# Side-chain swaps in a minibinder against a DUF6916 protein

The target was a DUF6916 domain-containing protein from Burkholderiaceae, possibly one domain of a longer chain. The site lay across several of its β-strands and the neighboring loops.

Target sequence: MLSIPTHAELLEAIGQRFAFGTADGQTVDTVLVHAPSGIPMNERFVCYSATFELPAGVHLPQAVYRIGSPSGRAWDLLATPTRPTDDGRATLTVVVHSHADELANAAGSRNIT

The starting minibinder, 89 residues long: SNFLQNKVLIKLFSAYQNPGKTEKAKKEILELVRENLPIEERAMFVKWPVFGLKILAPQAVEQSKKTLKFMIKILEELIKVFEEEEKKQ

Backbone model:
Amino acid sequence: MLSIPTHAELLEAIGQRFAFGTADGQTVDTVLVHAPSGIPMNERFVCYSATFELPAGVHLPQAVYRIGSPSGRAWDLLATPTRPTDDGRATLTVVVHSHADELANAAGSRNIT
Amino acid sequence: SNFLQNKVLIKLFSAYQNPGKTEKAKKEILELVRENLPIEERAMFVKWPVFGLKILAPQAVEQSKKTLKFMIKILEELIKVFEEEEKKQ
């Protein structure tokens, strides 16, 4: 089972709410505001990011969060505070490094090598 | 697989929070990579997160830049280990 979001599902979910679960068991609703294409290293290695806007006045530290998508998928991802939005809301950014398993050329699509 | 790099990043972040466990984290990452990737893919596998973290660092708030620099430094050490393994093949 994949433990990272795909870039396509992030792009489809721009503007939608993602739930950030904190270590103390609280949940913070965020909005995915940006998911730029990563700079590909080659056909097998892509890097993309996702930036989430926090509610006004809310700040969260750099940490591993359980991030729940609007479609019910969840991942544990390291999120890093990044520059606030123009209206002053805090942001968190995750960077995702993806092997193109669906494009796995010589190695197939298995997890073992 | 795609989840493997996320595990590596989480281990590096944990090592930053617990500096006395940095060498344990490096050993665990080495073992994880060796168990899951052929020798010719290992150096590239760890080099690639360096690229992504370097793109993130200028956007990060100042305290978080220190974390990212630490993670990059450790990854660069591991790249050297795997590059040497590949040369000795």

All structures and outcomes here were computed, and none was measured in an experiment. Each mutant carried one swap in the binder and was compared with the reference, the best design up to that point.

## Glu41→Leu

Glu41→Leu came out far behind in the prediction. The glutamate, in binder helix 3, had formed a salt bridge with target Arg44, whereas leucine found no lasting partner. Losing the charge pair probably contributed.

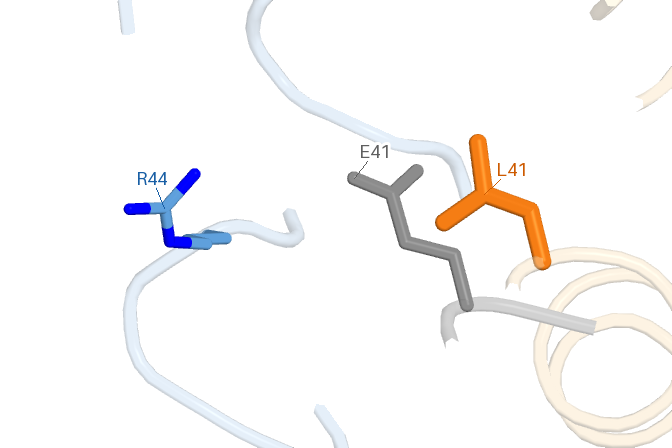
Glu41→Leu beside target Arg44, with the old side chain gray, the new one orange and the target blue. Dashes in these pictures mark polar contacts in a single prediction; some don't hold up in repeat predictions, and the text doesn't count them.

## Asn36→Ser

Predicted binding was sharply reduced by Asn36→Ser, in helix 2. Neither residue held a steady contact with the target. Elsewhere, binder Met44 left target Phe45 and binder Trp48 left target Met41, suggesting an indirect effect.

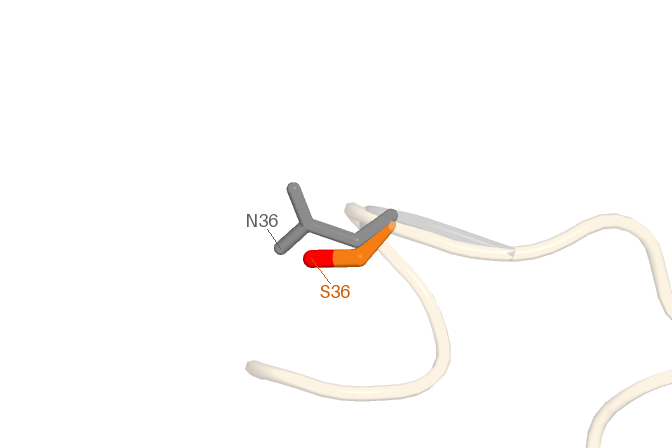
Asn36→Ser, with the old binder laid onto the new pose and no target residue close enough to draw.

## Asn36→Leu

The calculation strongly disfavored Asn36→Leu. This hydrophobic side chain did not engage the target either. Binder Phe51 gained packing, but the salt bridge from binder Glu41 to target Arg44 disappeared, which may have been part of the cost.

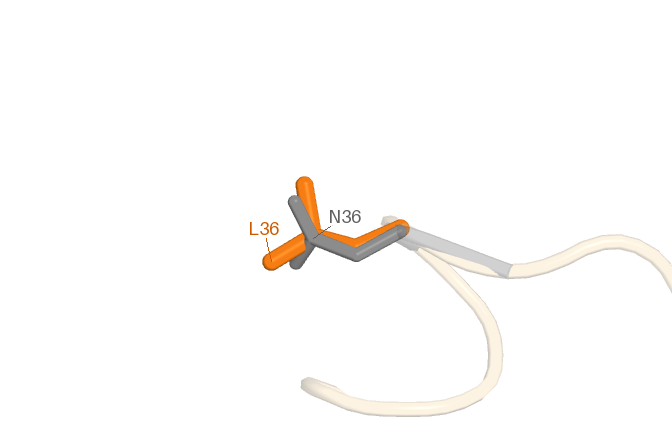
Asn36→Leu, with the old binder overlaid on the new pose and no target residue in range.

## Asn36→Gln

Asn36→Gln was predicted to bind much worse. Glutamine kept the amide and added just one methylene. It made no steady target contact and the other contacts stayed the same, so the interface offered no explanation.

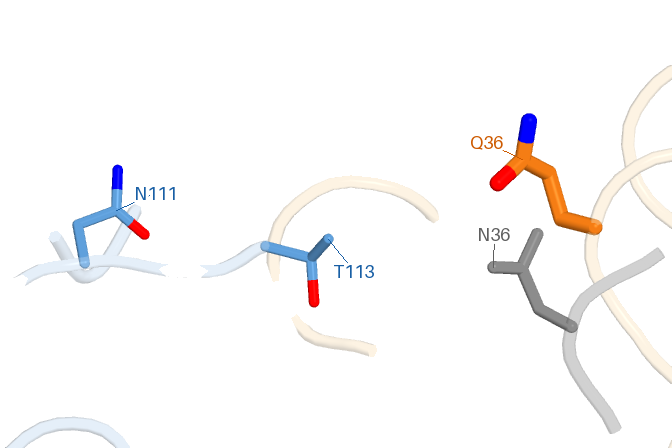
Asn36→Gln with target Asn111 and Thr113.

## Asn6→Leu

Asn6→Leu, in helix 1, was predicted to be roughly neutral. Asparagine had rested against target Ile4 and hydrogen-bonded to the backbone of target Asp76. In a shifted pose, leucine met target Val64 instead, perhaps making up the loss with hydrophobic contact. The reference kept Asn6.

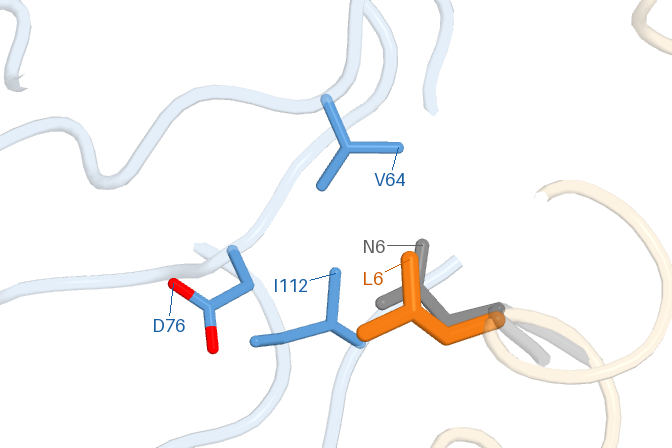
Asn6→Leu with target Val64, Asp76 and Ile112, the old binder laid onto the new pose.

## Pro38→Gln

Pro38→Gln fell far behind in the prediction. The mutant could not be placed reliably on the target, leaving its contacts uncertain. Proline had made no steady target contact, but its rigid ring may have shaped the loop leading into helix 3.

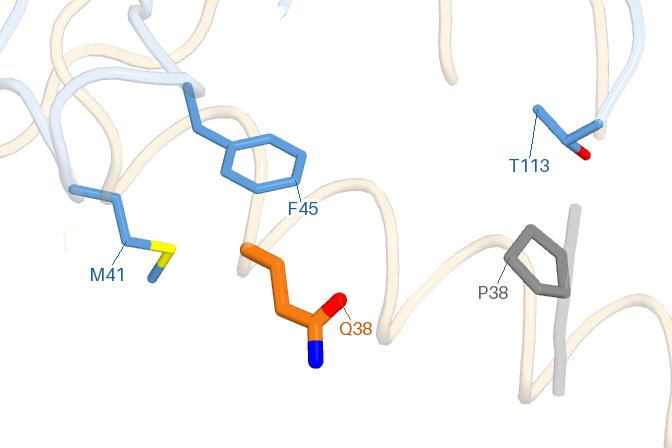
Pro38→Gln laid onto the earlier pose, with target Met41, Phe45 and Thr113.

## Ser64→Trp

Predicted binding was reduced by Ser64→Trp, in helix 4. Serine had only grazed target Gln62, Thr80 and Pro81, while tryptophan lay against target Pro61, Gln62 and Pro81. However, the salt bridge to target Arg44 was lost, suggesting that fitting the bulky ring disturbed other parts of the interface.

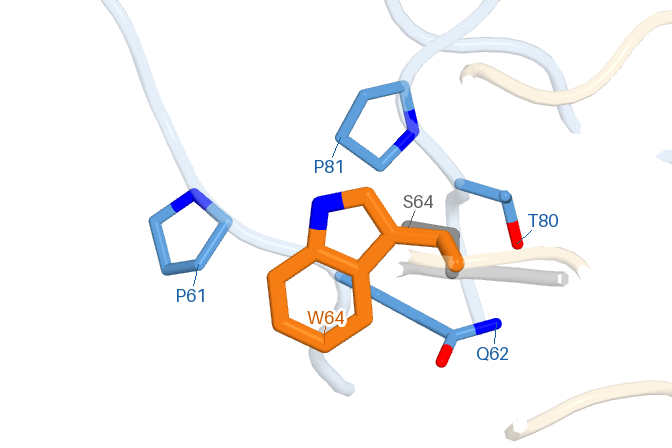
Ser64→Trp among target Pro61, Gln62, Thr80 and Pro81.

## Phe3→Asp

Phe3→Asp was predicted to be beneficial, and this mutant became the reference. Both residues, in the binder's N-terminal loop, sat against target Ser3, and binder Asn2 lost its hold on target Ser98, so the contacts did not explain the gain. Aspartate may simply have suited a polar setting better than an aromatic ring.

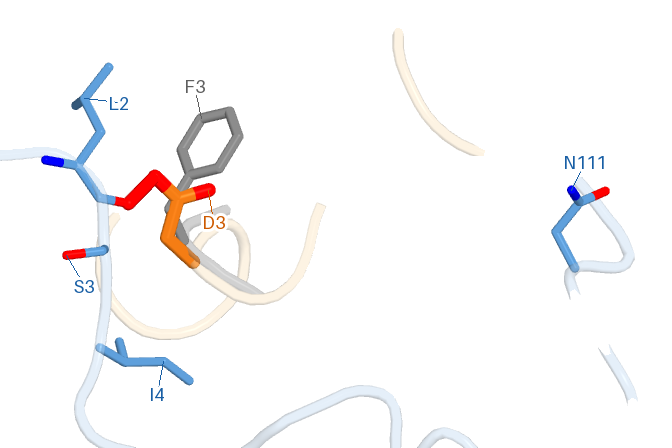
Phe3→Asp with target Leu2, Ser3, Ile4 and Asn111.

## Val61→Ile

Val61→Ile was strongly disfavored by the calculation. In the loop before helix 4, both residues packed against target Pro81 and Thr82 and shared a backbone hydrogen bond with Pro81. These unchanged contacts gave no reason for the drop, although binder Phe45 and Trp48 lost some packing elsewhere.

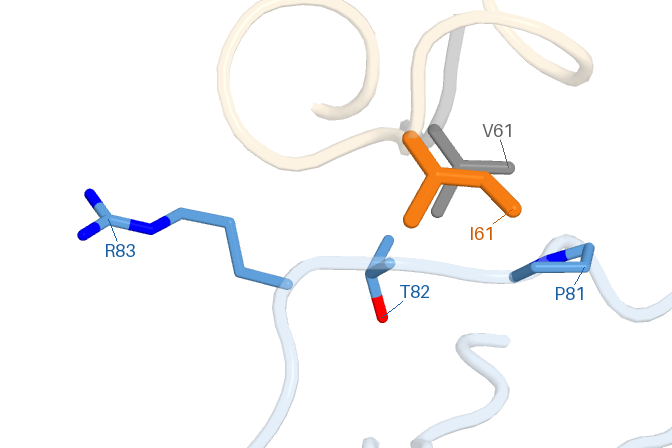
Val61→Ile beside target Pro81, Thr82 and Arg83.

## Thr67→Gly

With Thr67→Gly, the design was predicted to bind far worse. Threonine had packed against target Gln62 and hydrogen-bonded to it, but glycine scarcely reached it. Besides removing that interaction, flexible glycine may have weakened helix 4.

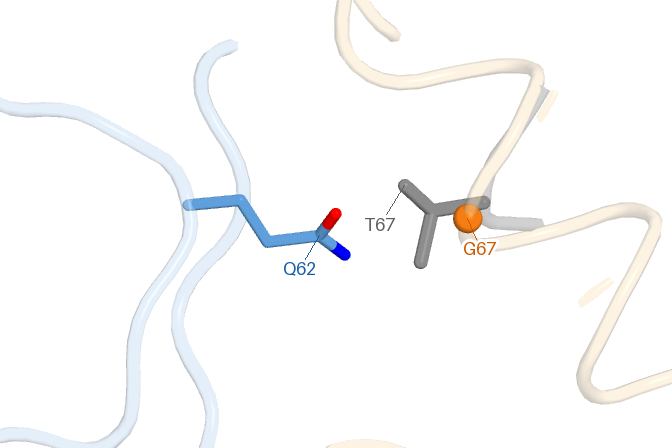
Thr67→Gly opposite target Gln62.

## Pro49→Leu

Pro49→Leu left predicted binding essentially unchanged and was not kept. Proline, in helix 3, had only brushed target His97, whereas leucine packed against it and hydrogen-bonded to it through its own backbone. Lost packing, including that of binder Trp48 against target Pro40 and Cys47, may have offset the gain.

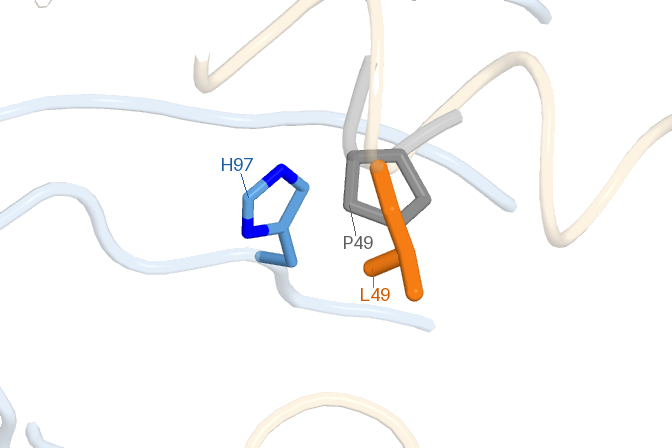
Pro49→Leu next to target His97.

## Asn2→Tyr

Asn2→Tyr was predicted to be highly deleterious. Near the binder's N-terminus, asparagine had lightly touched target Ile4 and His97. Tyrosine settled against target Ile4 and Leu77, and its backbone hydrogen-bonded to target Glu102. Yet binder Asp3, Gln5 and Asn6 all lost packing, as though the ring had displaced its neighbors.

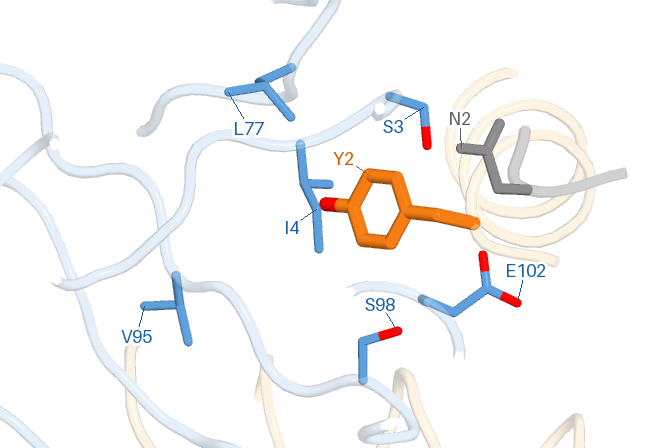
Asn2→Tyr with target Ile4, Leu77 and Glu102, the old binder laid onto the new pose.

## Leu56→Gln

Leu56→Gln greatly reduced predicted binding. From helix 3, leucine had covered target Thr80, Thr93 and Val95. Glutamine kept some packing and hydrogen-bonded to Thr80 and the Thr93 backbone, while the salt bridge to target Arg44 vanished. The new bonds probably did not repay the cost of burying an amide against this methyl-rich patch.

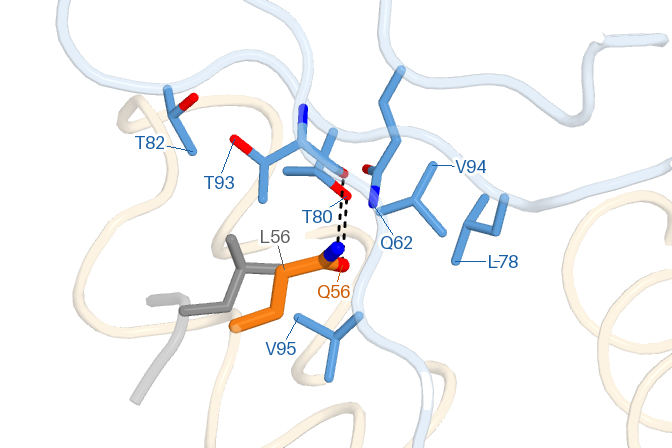
Leu56→Gln with target residues including Thr80, Thr93 and Val95.

## Trp48→Phe

The prediction put Trp48→Phe far behind the reference. Tryptophan, in helix 3, had spanned target Ile39, Pro40, Met41, Phe45, Val46, Cys47 and His97, hydrogen-bonding to the Val46 backbone. Phenylalanine, smaller and lacking the indole NH, reached only Met41, Phe45 and His97 of that group. An aromatic ring alone was apparently not enough.

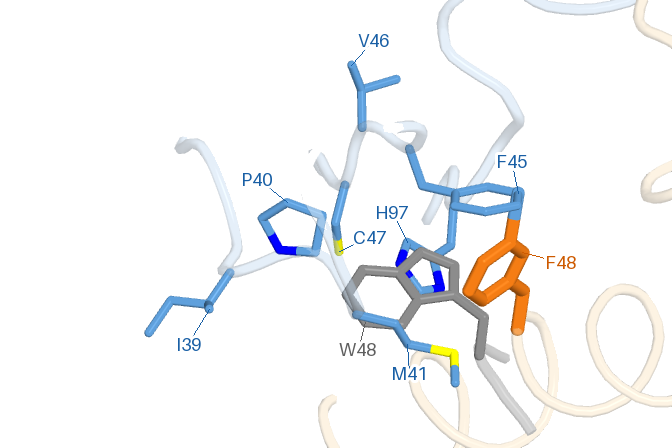
Trp48→Phe amid target Ile39, Pro40, Met41, Phe45, Val46, Cys47 and His97.

## Trp48→Ala

Trp48→Ala was predicted to bind worse. Tryptophan's broad footprint shrank to packing against target Phe45 and a hydrogen bond from alanine's backbone to target His97. Binder Phe51 picked up target Pro40 and His97, which might explain why alanine cost less than phenylalanine.

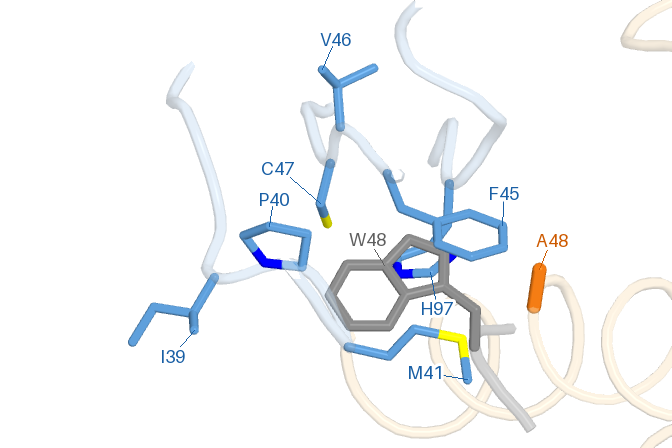
Trp48→Ala with target residues including Met41, Phe45 and His97.

## Gly52→Gln

Predicted binding was greatly improved by Gly52→Gln, which joined Asp3 in the new reference. Glycine, in helix 3, had made only glancing contact with target Cys47, Val95 and His97. Glutamine packed against Cys47 and Val95 and hydrogen-bonded to the backbone of target Val96, plausibly filling a gap while steadying the helix. Binder Trp48 also gave up some packing and gained a hydrogen bond to the backbone of target Ile39.

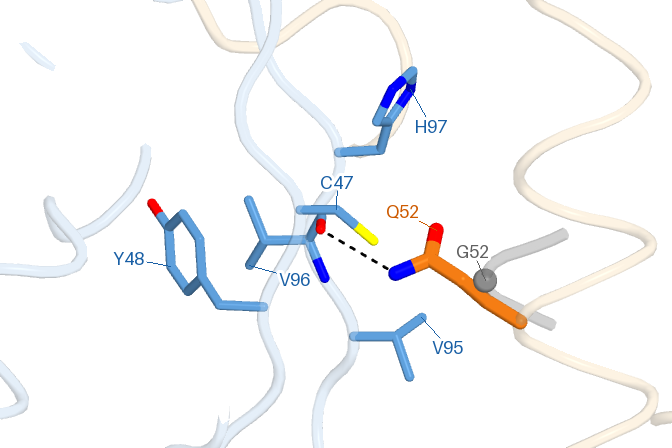
Gly52→Gln with target Cys47, Tyr48, Val95, Val96 and His97.

## Leu37→Lys

The calculation heavily disfavored Leu37→Lys, in the loop after helix 2. Leucine had just skimmed target Phe45, and lysine made no lasting contact. Binder Asn2, Asp3 and Asn6 lost packing too, so the new charge may have unsettled the binder's shape or seating.

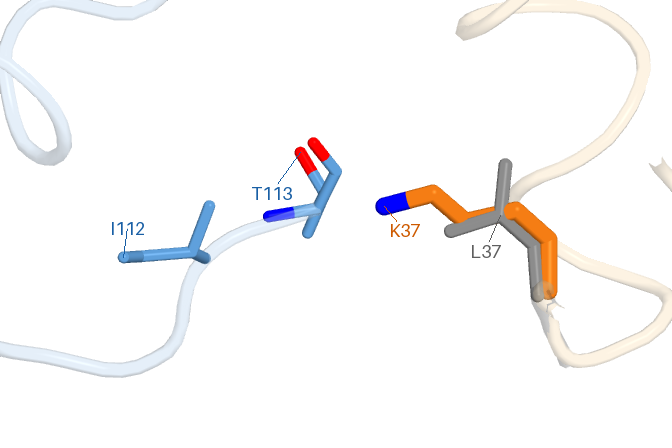
Leu37→Lys with target Ile112 and Thr113, the old binder laid onto the new pose.

## Gln52→Ala

Gln52→Ala was predicted to bind much worse. Alanine hardly reached target Val95 and His97, giving up the Cys47 packing and the bond to the Val96 backbone. The salt bridge to target Arg44 also went. Because alanine suits helices well, glutamine's advantage probably involved its reach and amide, beyond any helix stabilization.

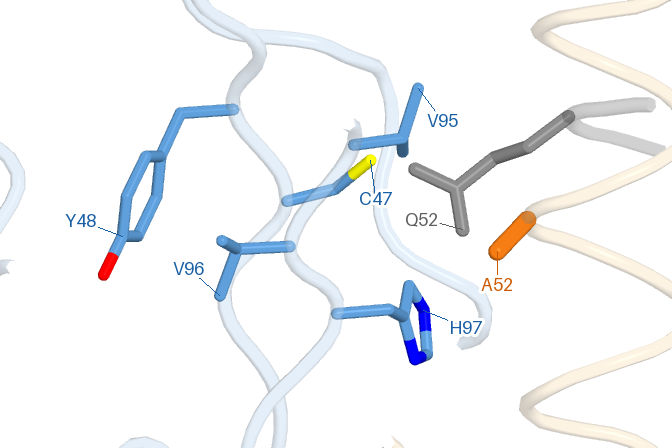
Gln52→Ala with target Cys47, Tyr48, Val95, Val96 and His97.

## The resulting design

The best design carried Phe3→Asp and Gly52→Gln. It came out far ahead of the start in the prediction, with a confidently modelled interface.

Final sequence: SNDLQNKVLIKLFSAYQNPGKTEKAKKEILELVRENLPIEERAMFVKWPVFQLKILAPQAVEQSKKTLKFMIKILEELIKVFEEEEKKQ

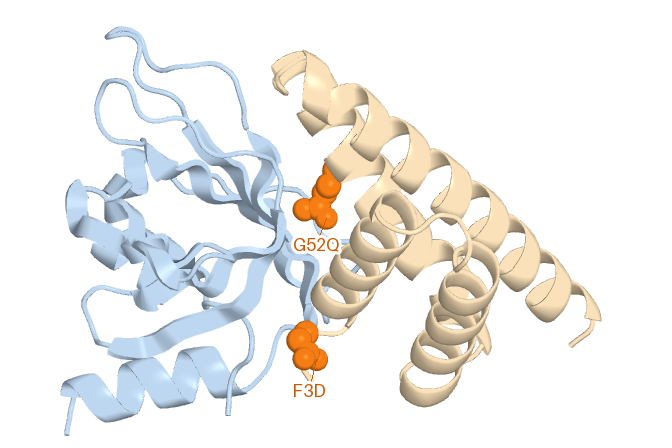
The final complex, with the target pale blue, the binder pale orange and binder Asp3 and Gln52 as orange spheres.

## What this target wants from a binder

The predictions favored an interface built around binder helix 3. That meant glutamate at 41 to pair with target Arg44, tryptophan at 48 to span the target's Ile39–Met41 loop and His97, glutamine at 52 to reach the backbone of target Val96, and hydrophobic leucine at 56 against target Thr80 and Thr93.

Around that core, they preferred binder Val61 beside target Pro81, binder Thr67 hydrogen-bonding to target Gln62, and aspartate over phenylalanine at binder position 3, where it hydrogen-bonded to target Ser3 in the final model. Binder positions 6 and 49 tolerated leucine without predicted benefit.

The calculation disfavored large aromatics at binder positions 2 and 64, an amide at 56, and smaller side chains at 48, 52 and 67. It also disfavored every swap tried at binder Asn36, Leu37 and Pro38, though these hardly met the target. Added local contact was an unreliable guide to predicted binding, and often came with losses elsewhere in the interface.